# A minibinder on an exposed strand of peptide deformylase

The binder covers the edge of a β-sheet on peptide deformylase from Bacillota, a surface where lysines and an arginine surround an exposed isoleucine. Every structure and change in binding described here is computed rather than measured.

Target sequence: MIKNLVHDPIFLAGKAEVSTKEDPPIVQDLLDTLMAHKDSCVGMAANMSGVKKRISAFLDKSGRVPVYTVMLNPEIIKKDGAYNTEEGCLSLLGGQRPCKRYKSIKVKYQTMEMQNRIKTYTSWTTQIIQHEIDHCNGILI

Starting binder, 75 residues: NNYDNMVEREVIFEGKSEREAEEHVQKIMREVEENDAILGAEIIRKGKRVIARFRALKEDEGEMERLIEKLRRLL

Predicted starting complex, target first:
């Protein structure tokens, strides 16, 4: 189901809870909502779709064919190649905000089937992943 | 093509119980987290069985083999 985006900064600033095997309906709502905004949005965290769970979804262009990728309980365990940039969010007023990002990250996460994954990202998708993990951590960016 | 400079290994471990197999999963995760040569891992538990698939650059194949050998001794 497509959800209305959350704009309340108090809600968005809260840390998200650990996602579990019971959360596939939340993941589907997140994916539906992200795809409904595909013209203006390449990634979304579940708090933006109304649920404070550690779930992110994004358009992954690191392979040959763009696909939507879902990460449950994502955590950056190593990072390298710091740079400064600016990013926007559909849920926030005031346009783009400055942030620090890393060119390379090693991410620990779970699939929707709760299978464990570790993966190194070094593409422009890497910036999107970091943005959505910030949302899971309650960072207004 | 990035696939030509990568190597993959799949290894199967088995616990005496589902609990022991889950402990194996956590040990494998920690070893991968601490090893910079391992670029990716997929770790699937099915009952008492743990299937782990590792990815590294060809130049790091030796480090990956040492990790697998370490895990075979520990698990």
């Amino acid at each position: 189901m497509i959800k209305n985006l959350v704009h309340d900064p108090i809600f968005l600033a809260g840390k998200a809870e650990v996602s579990t095997k019971e959360d596939p309906p939340i993941v589907q709502d997140l994916l539906d909502t992200l795809m409904a905004h595909k013209d203006s949005c390449v990634g979304m965290a579940a708090n933006m779709s109304g649920v404070k769970k550690r779930i992110s979804a994004f358009l992954d262009k690191s392979g040959r064919v763009p696909v939507y990728t879902v990460m449950l309980n994502p955590e950056i365990i190593k990072k390298d190649g710091a740079y400064n940039t600016e990013e926007g969010c559909l849920s926030l007023l005031g346009g783009q905000r400055p942030c620090k990002r890393y060119k390379s990250i090693k991410v620990k996460y779970q699939t929707m089937e709760m299978q464990n994954r570790i993966k190194t990202y070094t593409s422009w998708t890497t910036q999107i992943i970091q943005h959505e993990i910030d949302h899971c951590n309650g960072i207004l960016i | 093509n990035n696939y030509d400079n990568m190597v993959e290994r799949e290894v199967i471990f088995e616990g005496k119980s589902e609990r022991e197999a889950e402990e194996h999963v956590q040990k494998i995760m920690r070893e991968v987290e601490e090893n910079d040569a391992i670029l990716g891992a997929e770790i699937i538990r099915k009952g008492k069985r743990v299937i782990a698939r590792f990815r590294a650059l060809k130049e790091d194949e030796g480090e990956m083999e040492r990790l697998i050998e370490k895990l075979r001794r520990l698990l």

The binder's second strand pairs with the target's sheet through backbone hydrogen bonds to target Asn116, Ile118 and Thr120, while its first helix lies over target Lys108 and Ile118. Each design modifies the parent sequence, meaning the best one so far. Residues belong to the binder unless labelled as the target's.

## The pairing strand and the helix beside it

Q: Glu42 rests against target Arg117, while Ile68, in the second helix, has no lasting target contact. Is Glu42Asp with Ile68Val favourable or unfavourable for predicted binding?

A: Favourable, and both substitutions enter the parent sequence. Asp42 forms a salt bridge with target Arg117, and Tyr3 gains contact with target Arg64. The shorter acid may place its charge better, though neither substitution is tested alone.

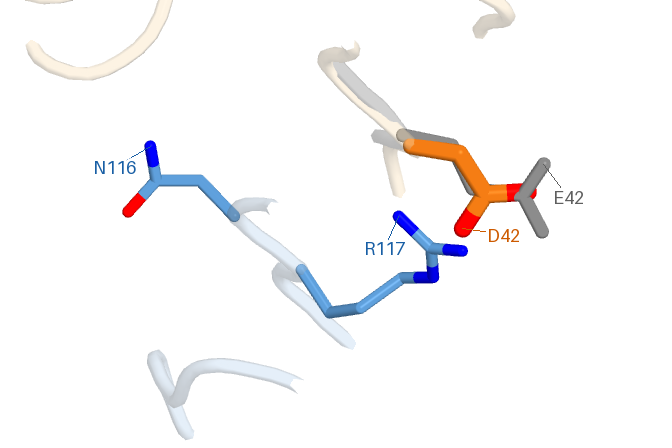
Glu42Asp beside target Asn116 and Arg117, with the old side chain gray, the new one orange and target residues blue. Here and below, any dashes link polar atoms that lie close in one sampled model; a bond that most other predictions lack is treated as absent in the text.

Q: Asp42 holds that salt bridge to target Arg117. Could you tell me whether Asp42Ser improves predicted affinity?

A: No, predicted affinity drops. Serine hydrogen-bonds to target Arg117, but the charge pairing goes, as does a backbone hydrogen bond between Arg45 and target Gln115. A neutral hydroxyl seems a poor replacement for the acid.

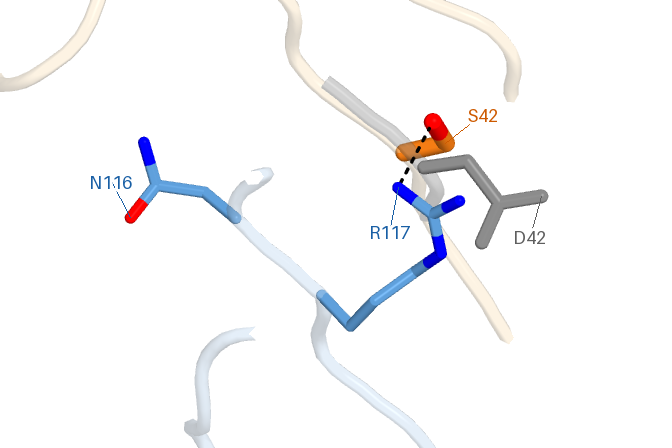
Asp42Ser beside target Asn116 and Arg117.

Q: Met29, in the first helix, nestles among target Lys108, Asn116 and Ile118. With Met29His, is modelled binding tightened or loosened?

A: Greatly loosened, by the look of the prediction. No reliable bound arrangement emerges. A rigid, polar ring probably cannot fill the space as flexible, nonpolar methionine does.

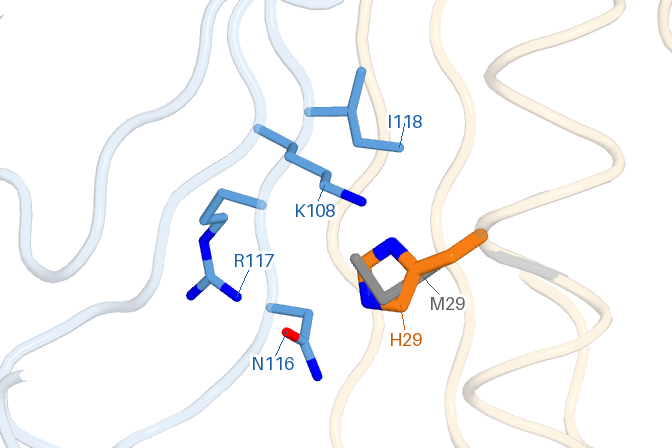
Met29His overlaid on the earlier pose, with target Lys108, Asn116, Arg117 and Ile118.

Q: Loop residue Asp4 grazes target Arg64, and Ala41 pairs its backbone with target Ile118. Does Asp4Ser with Ala41Asp do anything to predicted binding?

A: Yes, it weakens it severely, and the model cannot place the binder with confidence. A charge beside nonpolar target Ile118 is a plausible cause, but the two effects are not separated.

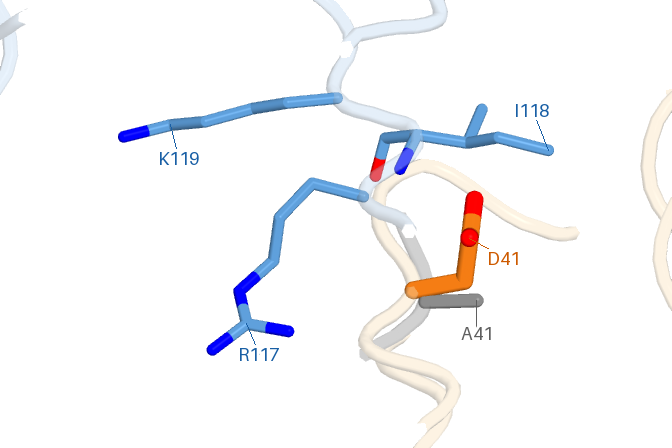
Ala41Asp overlaid on the earlier pose, with target Arg117, Ile118 and Lys119.

Q: Asp42 bridges to target Arg117, and the Ile43 backbone pairs with target Asn116. Suppose Asp42Ser and Ile43Met are introduced together: what happens?

A: Predicted binding decreases sharply. Met43 keeps the pairing and leans on target Asn116, but the salt bridge and the Arg45 bond to target Gln115 disappear. Asp42Ser alone costs less, so methionine apparently adds harm, perhaps because it supports a strand less well than β-branched isoleucine.

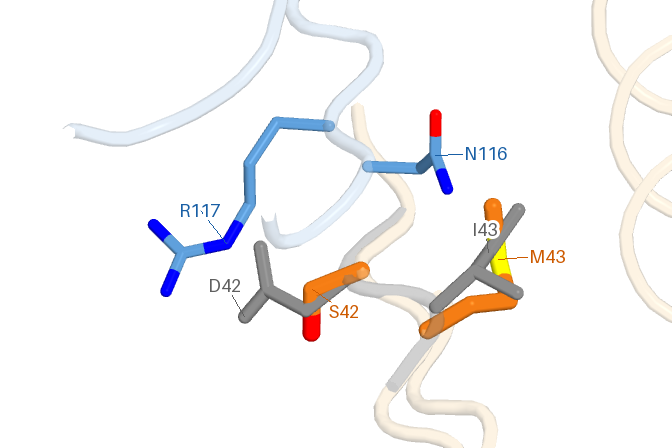
Ile43Met and Asp42Ser beside target Asn116 and Arg117.

Q: Ile43 meets target Asn116 through its backbone. Is Ile43Thr favourable or unfavourable?

A: Unfavourable for predicted binding. The pairing survives and Met29 gains contact with target Arg117, but Tyr3 leaves target Arg64, and Val32 and Arg45 lose backbone hydrogen bonds to target Lys106 and Gln115, respectively. Threonine is also β-branched, so its polarity or smaller size may be responsible.

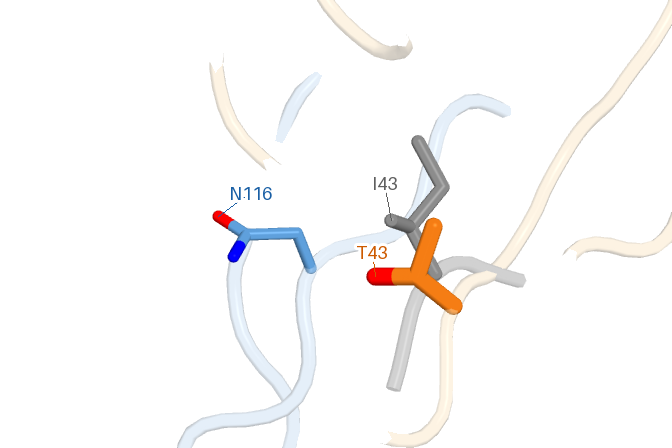
Ile43Thr beside target Asn116.

Q: Loop residue Tyr3 lies against target Gly63 and Arg64, and Ile43 pairs with target Asn116. Does Tyr3Asn with Ile43Val improve computed affinity?

A: No, computed affinity is steady, and the parent sequence stays. Val43 keeps the pairing, Asn3 has no lasting contact, and Arg45 loses its bond to target Gln115. Those lost contacts look dispensable. Valine resembles threonine in shape, which suggests that nonpolar character matters at position 43.

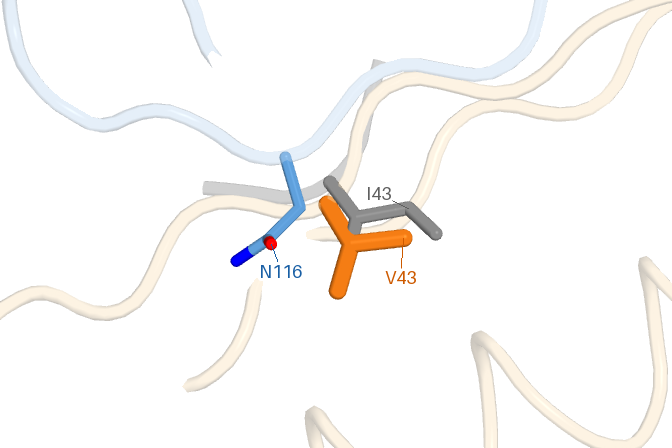
Ile43Val beside target Asn116.

## Around the target's lysines

Q: Gly40, in the pairing strand, only brushes target Ile118 and Lys119. With Gly40Glu, is modelled binding tightened or loosened?

A: Tightened, according to the prediction, and Glu40 joins the parent sequence. It lies against target Lys119, although Tyr3 loses contact with target Arg64 and Val32 its bond to target Lys106. No salt bridge appears, so added packing and general attraction to this positive surface are likely reasons.

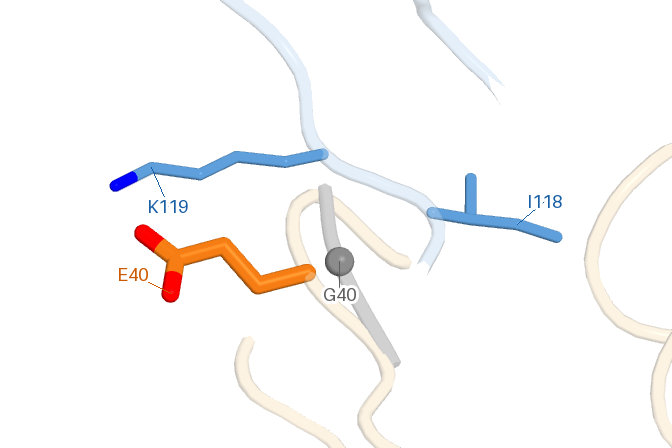
Gly40Glu beside target Ile118 and Lys119.

Q: Met29 and Val32 both cover target Ile118, with Met29 also touching target Lys108 and Asn116. Does Met29Ser with Val32Phe have any effect?

A: Yes, it greatly weakens predicted binding, leaving no dependable pose. Serine may open a gap while phenylalanine crowds the helix; either could be responsible.

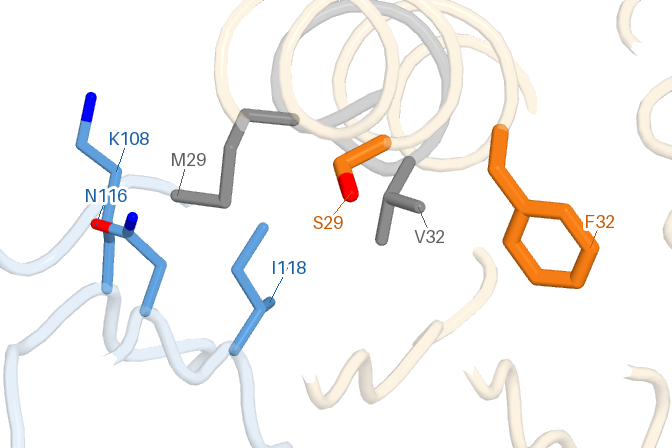
Met29Ser and Val32Phe overlaid on the earlier pose, with target Lys108, Asn116 and Ile118.

Q: Leu39 touches and hydrogen-bonds to target Thr120, and Glu40 contacts target Lys119. What happens on introducing Leu39Phe and Glu40Lys?

A: Expected binding decreases steeply, and the binder shifts. Phe39 stays paired with target Thr120 but loses a further hydrogen bond to it, and Arg45 releases target Gln115. Lys40 still touches target Lys119 and sits near target Arg117, so repulsion may contribute alongside the bulkier ring.

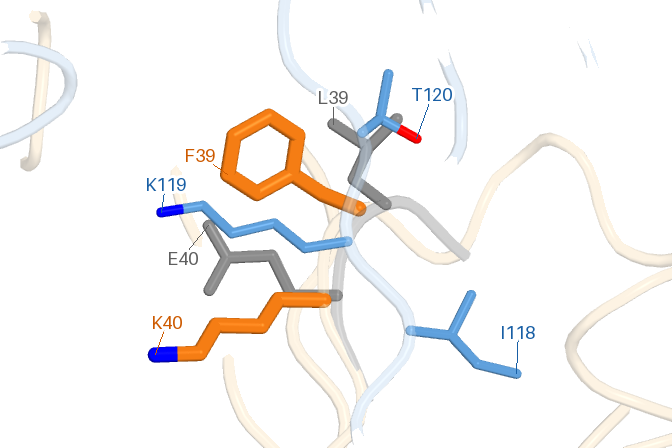
Leu39Phe and Glu40Lys beside target Ile118, Lys119 and Thr120.

Q: Met29 sits among target Lys108, Asn116 and Ile118, while loop residue Ile38 makes a backbone hydrogen bond to target Lys106. Is Met29Trp with Ile38Met favourable or unfavourable?

A: Strongly unfavourable in the prediction, with no trustworthy placement of the binder. Tryptophan may be too large for the site, though Ile38Met could share the blame.

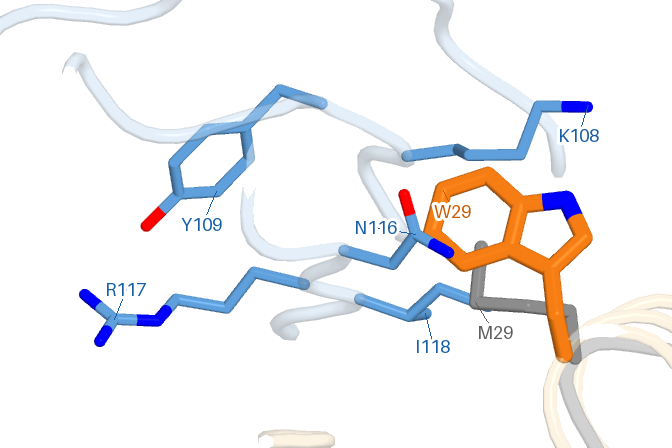
Met29Trp with target Lys108, Tyr109, Asn116, Arg117 and Ile118.

Q: Helix residue Glu33 touches target Ile77 and forms a salt bridge with target Lys108; Ile44 rests on target Gln115. Could you say whether Glu33Arg with Ile44Glu improves predicted affinity?

A: No, predicted affinity drops. Arg33 hydrogen-bonds to the backbone of target Ile77, Glu44 still touches target Gln115, and Val32 regains its bond to target Lys106. The lost salt bridge plausibly outweighs these gains, although Glu44 may also matter.

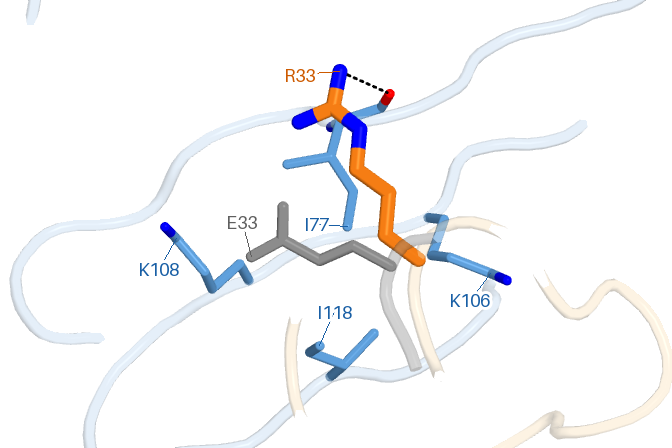
Glu33Arg with target Ile77, Lys106, Lys108 and Ile118.

Q: Met29 fits against target Lys108, Asn116 and Ile118. With Met29Tyr, is modelled binding tightened or loosened?

A: Much loosened, by the look of the model. Tyrosine touches the same residues and Val32 regains its bond to target Lys106, but Glu33 loses its packing against target Lys108 and Arg45 its bond to target Gln115. The ring seemingly disturbs the surrounding fit.

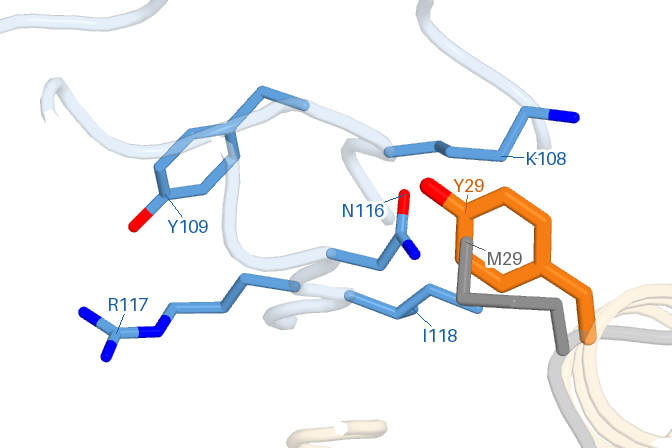
Met29Tyr with target Lys108, Tyr109, Asn116, Arg117 and Ile118.

## From the connecting loop along the strand

Q: The Ile38 backbone bonds to target Lys106, and Ile44 lies on target Gln115. Does Ile38Leu with Ile44Asn do anything at all?

A: Not really; it is predicted to be neutral and is not carried forward. Both contacts persist, and Asn44 adds a hydrogen bond to target Arg117. Neither position seems to require isoleucine.

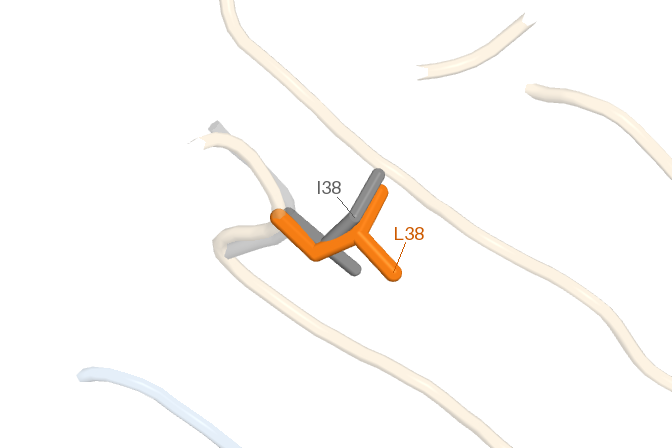
Ile38Leu, with no target residue near enough to draw.

Q: Ile43 pairs with target Asn116, and Ile44 touches target Gln115. If Ile43Lys and Ile44Leu are introduced, what happens?

A: Computed binding decreases greatly. The contacts are unchanged and do not explain it. Added positive charge, or the loss of adjacent β-branched residues, might be the cause.

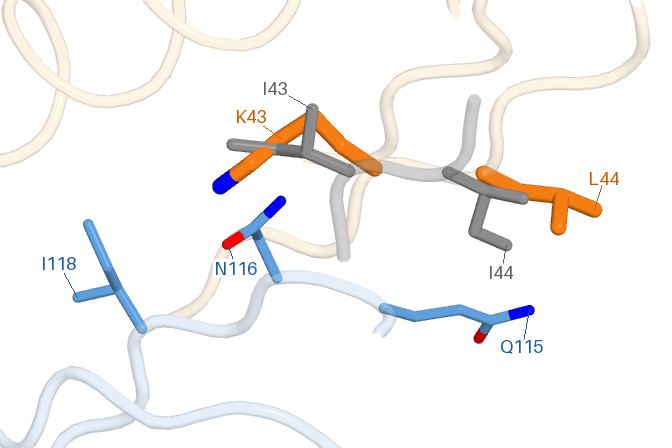
Ile43Lys and Ile44Leu beside target Gln115, Asn116 and Ile118.

Q: Ala41 shares backbone hydrogen bonding with target Ile118. Is Ala41Pro favourable or unfavourable?

A: Highly unfavourable for predicted binding, and no convincing complex forms. Proline lacks an amide hydrogen and constrains the backbone, so it probably breaks the strand pairing.

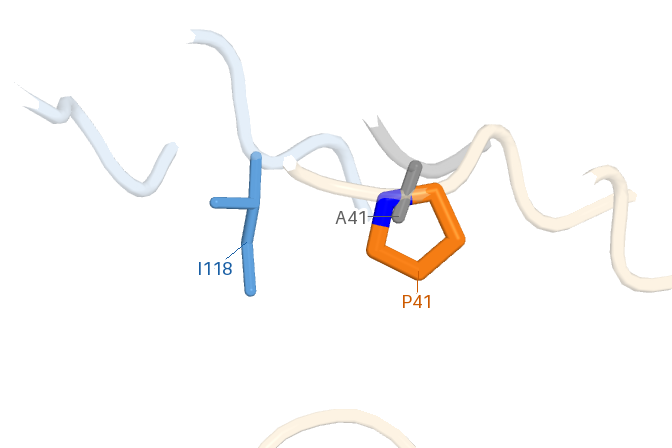
Ala41Pro overlaid on the earlier pose, with target Ile118.

Q: Loop residue Asp36 forms a salt bridge with target Lys78, and Ala41 pairs with target Ile118. Does Asp36Ser with Ala41Glu improve expected affinity?

A: No, expected affinity drops a long way. Ser36 only skims target Lys78 and Lys106, while Glu41 keeps the pairing. Tyr3 reaches target Gly63 and Val32 bonds to target Lys106, but Arg45 releases target Gln115. Both the missing salt bridge and an acid beside target Ile118 could hurt.

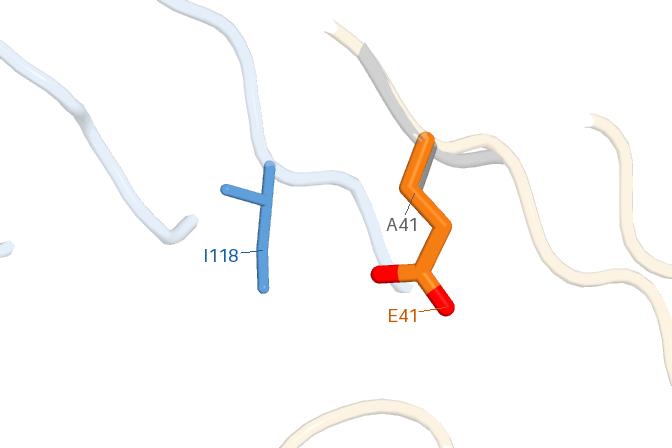
Ala41Glu beside target Ile118.

Q: Glu40 rests on target Lys119, and Ala41 pairs with target Ile118. With Glu40Arg and Ala41Gly, is modelled binding tightened or loosened?

A: Greatly loosened, the model suggests. Arg40 presses against like-charged target Arg117 and Lys119. Gly41 stays paired, but Ile38 and Leu39 lose hydrogen bonds to target Lys106 and Thr120, while Tyr3 and Val32 gain bonds to target Arg64 and Lys106. Repulsion and a floppier strand may both contribute.

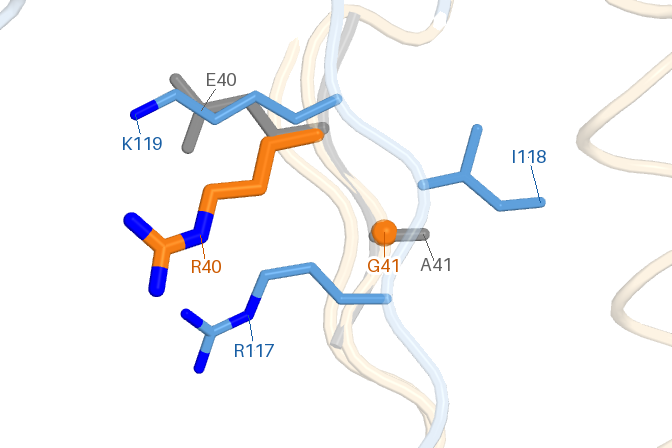
Glu40Arg and Ala41Gly beside target Arg117, Ile118 and Lys119.

## The whole interface

The best design carries Gly40Glu, Glu42Asp and Ile68Val, and is predicted to bind far better than the starting binder.

Final sequence: NNYDNMVEREVIFEGKSEREAEEHVQKIMREVEENDAILEADIIRKGKRVIARFRALKEDEGEMERLVEKLRRLL

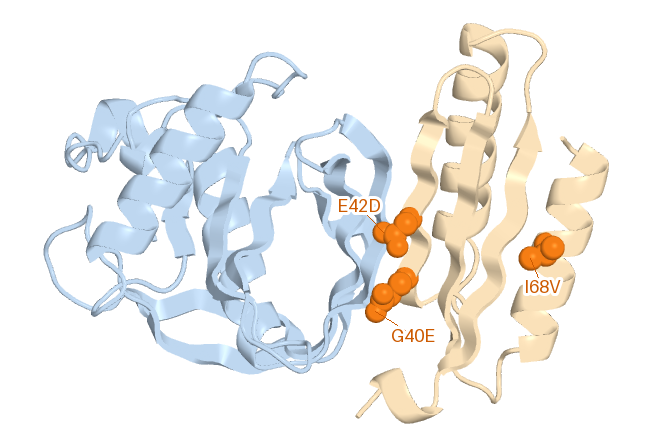
The final complex, with the target pale blue, the binder pale orange and side chains that differ from the start as orange spheres.

The predictions favour a strand paired through positions 39, 41 and 43 with target Thr120, Ile118 and Asn116. They prefer alanine at 41 and a nonpolar, β-branched residue at 43. On the helix, flexible Met29 fares best, covering target Ile118 alongside Val32.

Acidic side chains suit the positive surroundings: Glu33 by target Lys108, Asp36 by target Lys78, Glu40 by target Lys119 and Asp42 by target Arg117, with single substitutions supporting the latter two. Positions 3, 38 and 44 appear more tolerant. The predictions disfavour rings at 29, proline at 41 and threonine at 43. Judging from combined substitutions, they also disfavour acids or glycine at 41 and positive charge at 33, 40 or 43.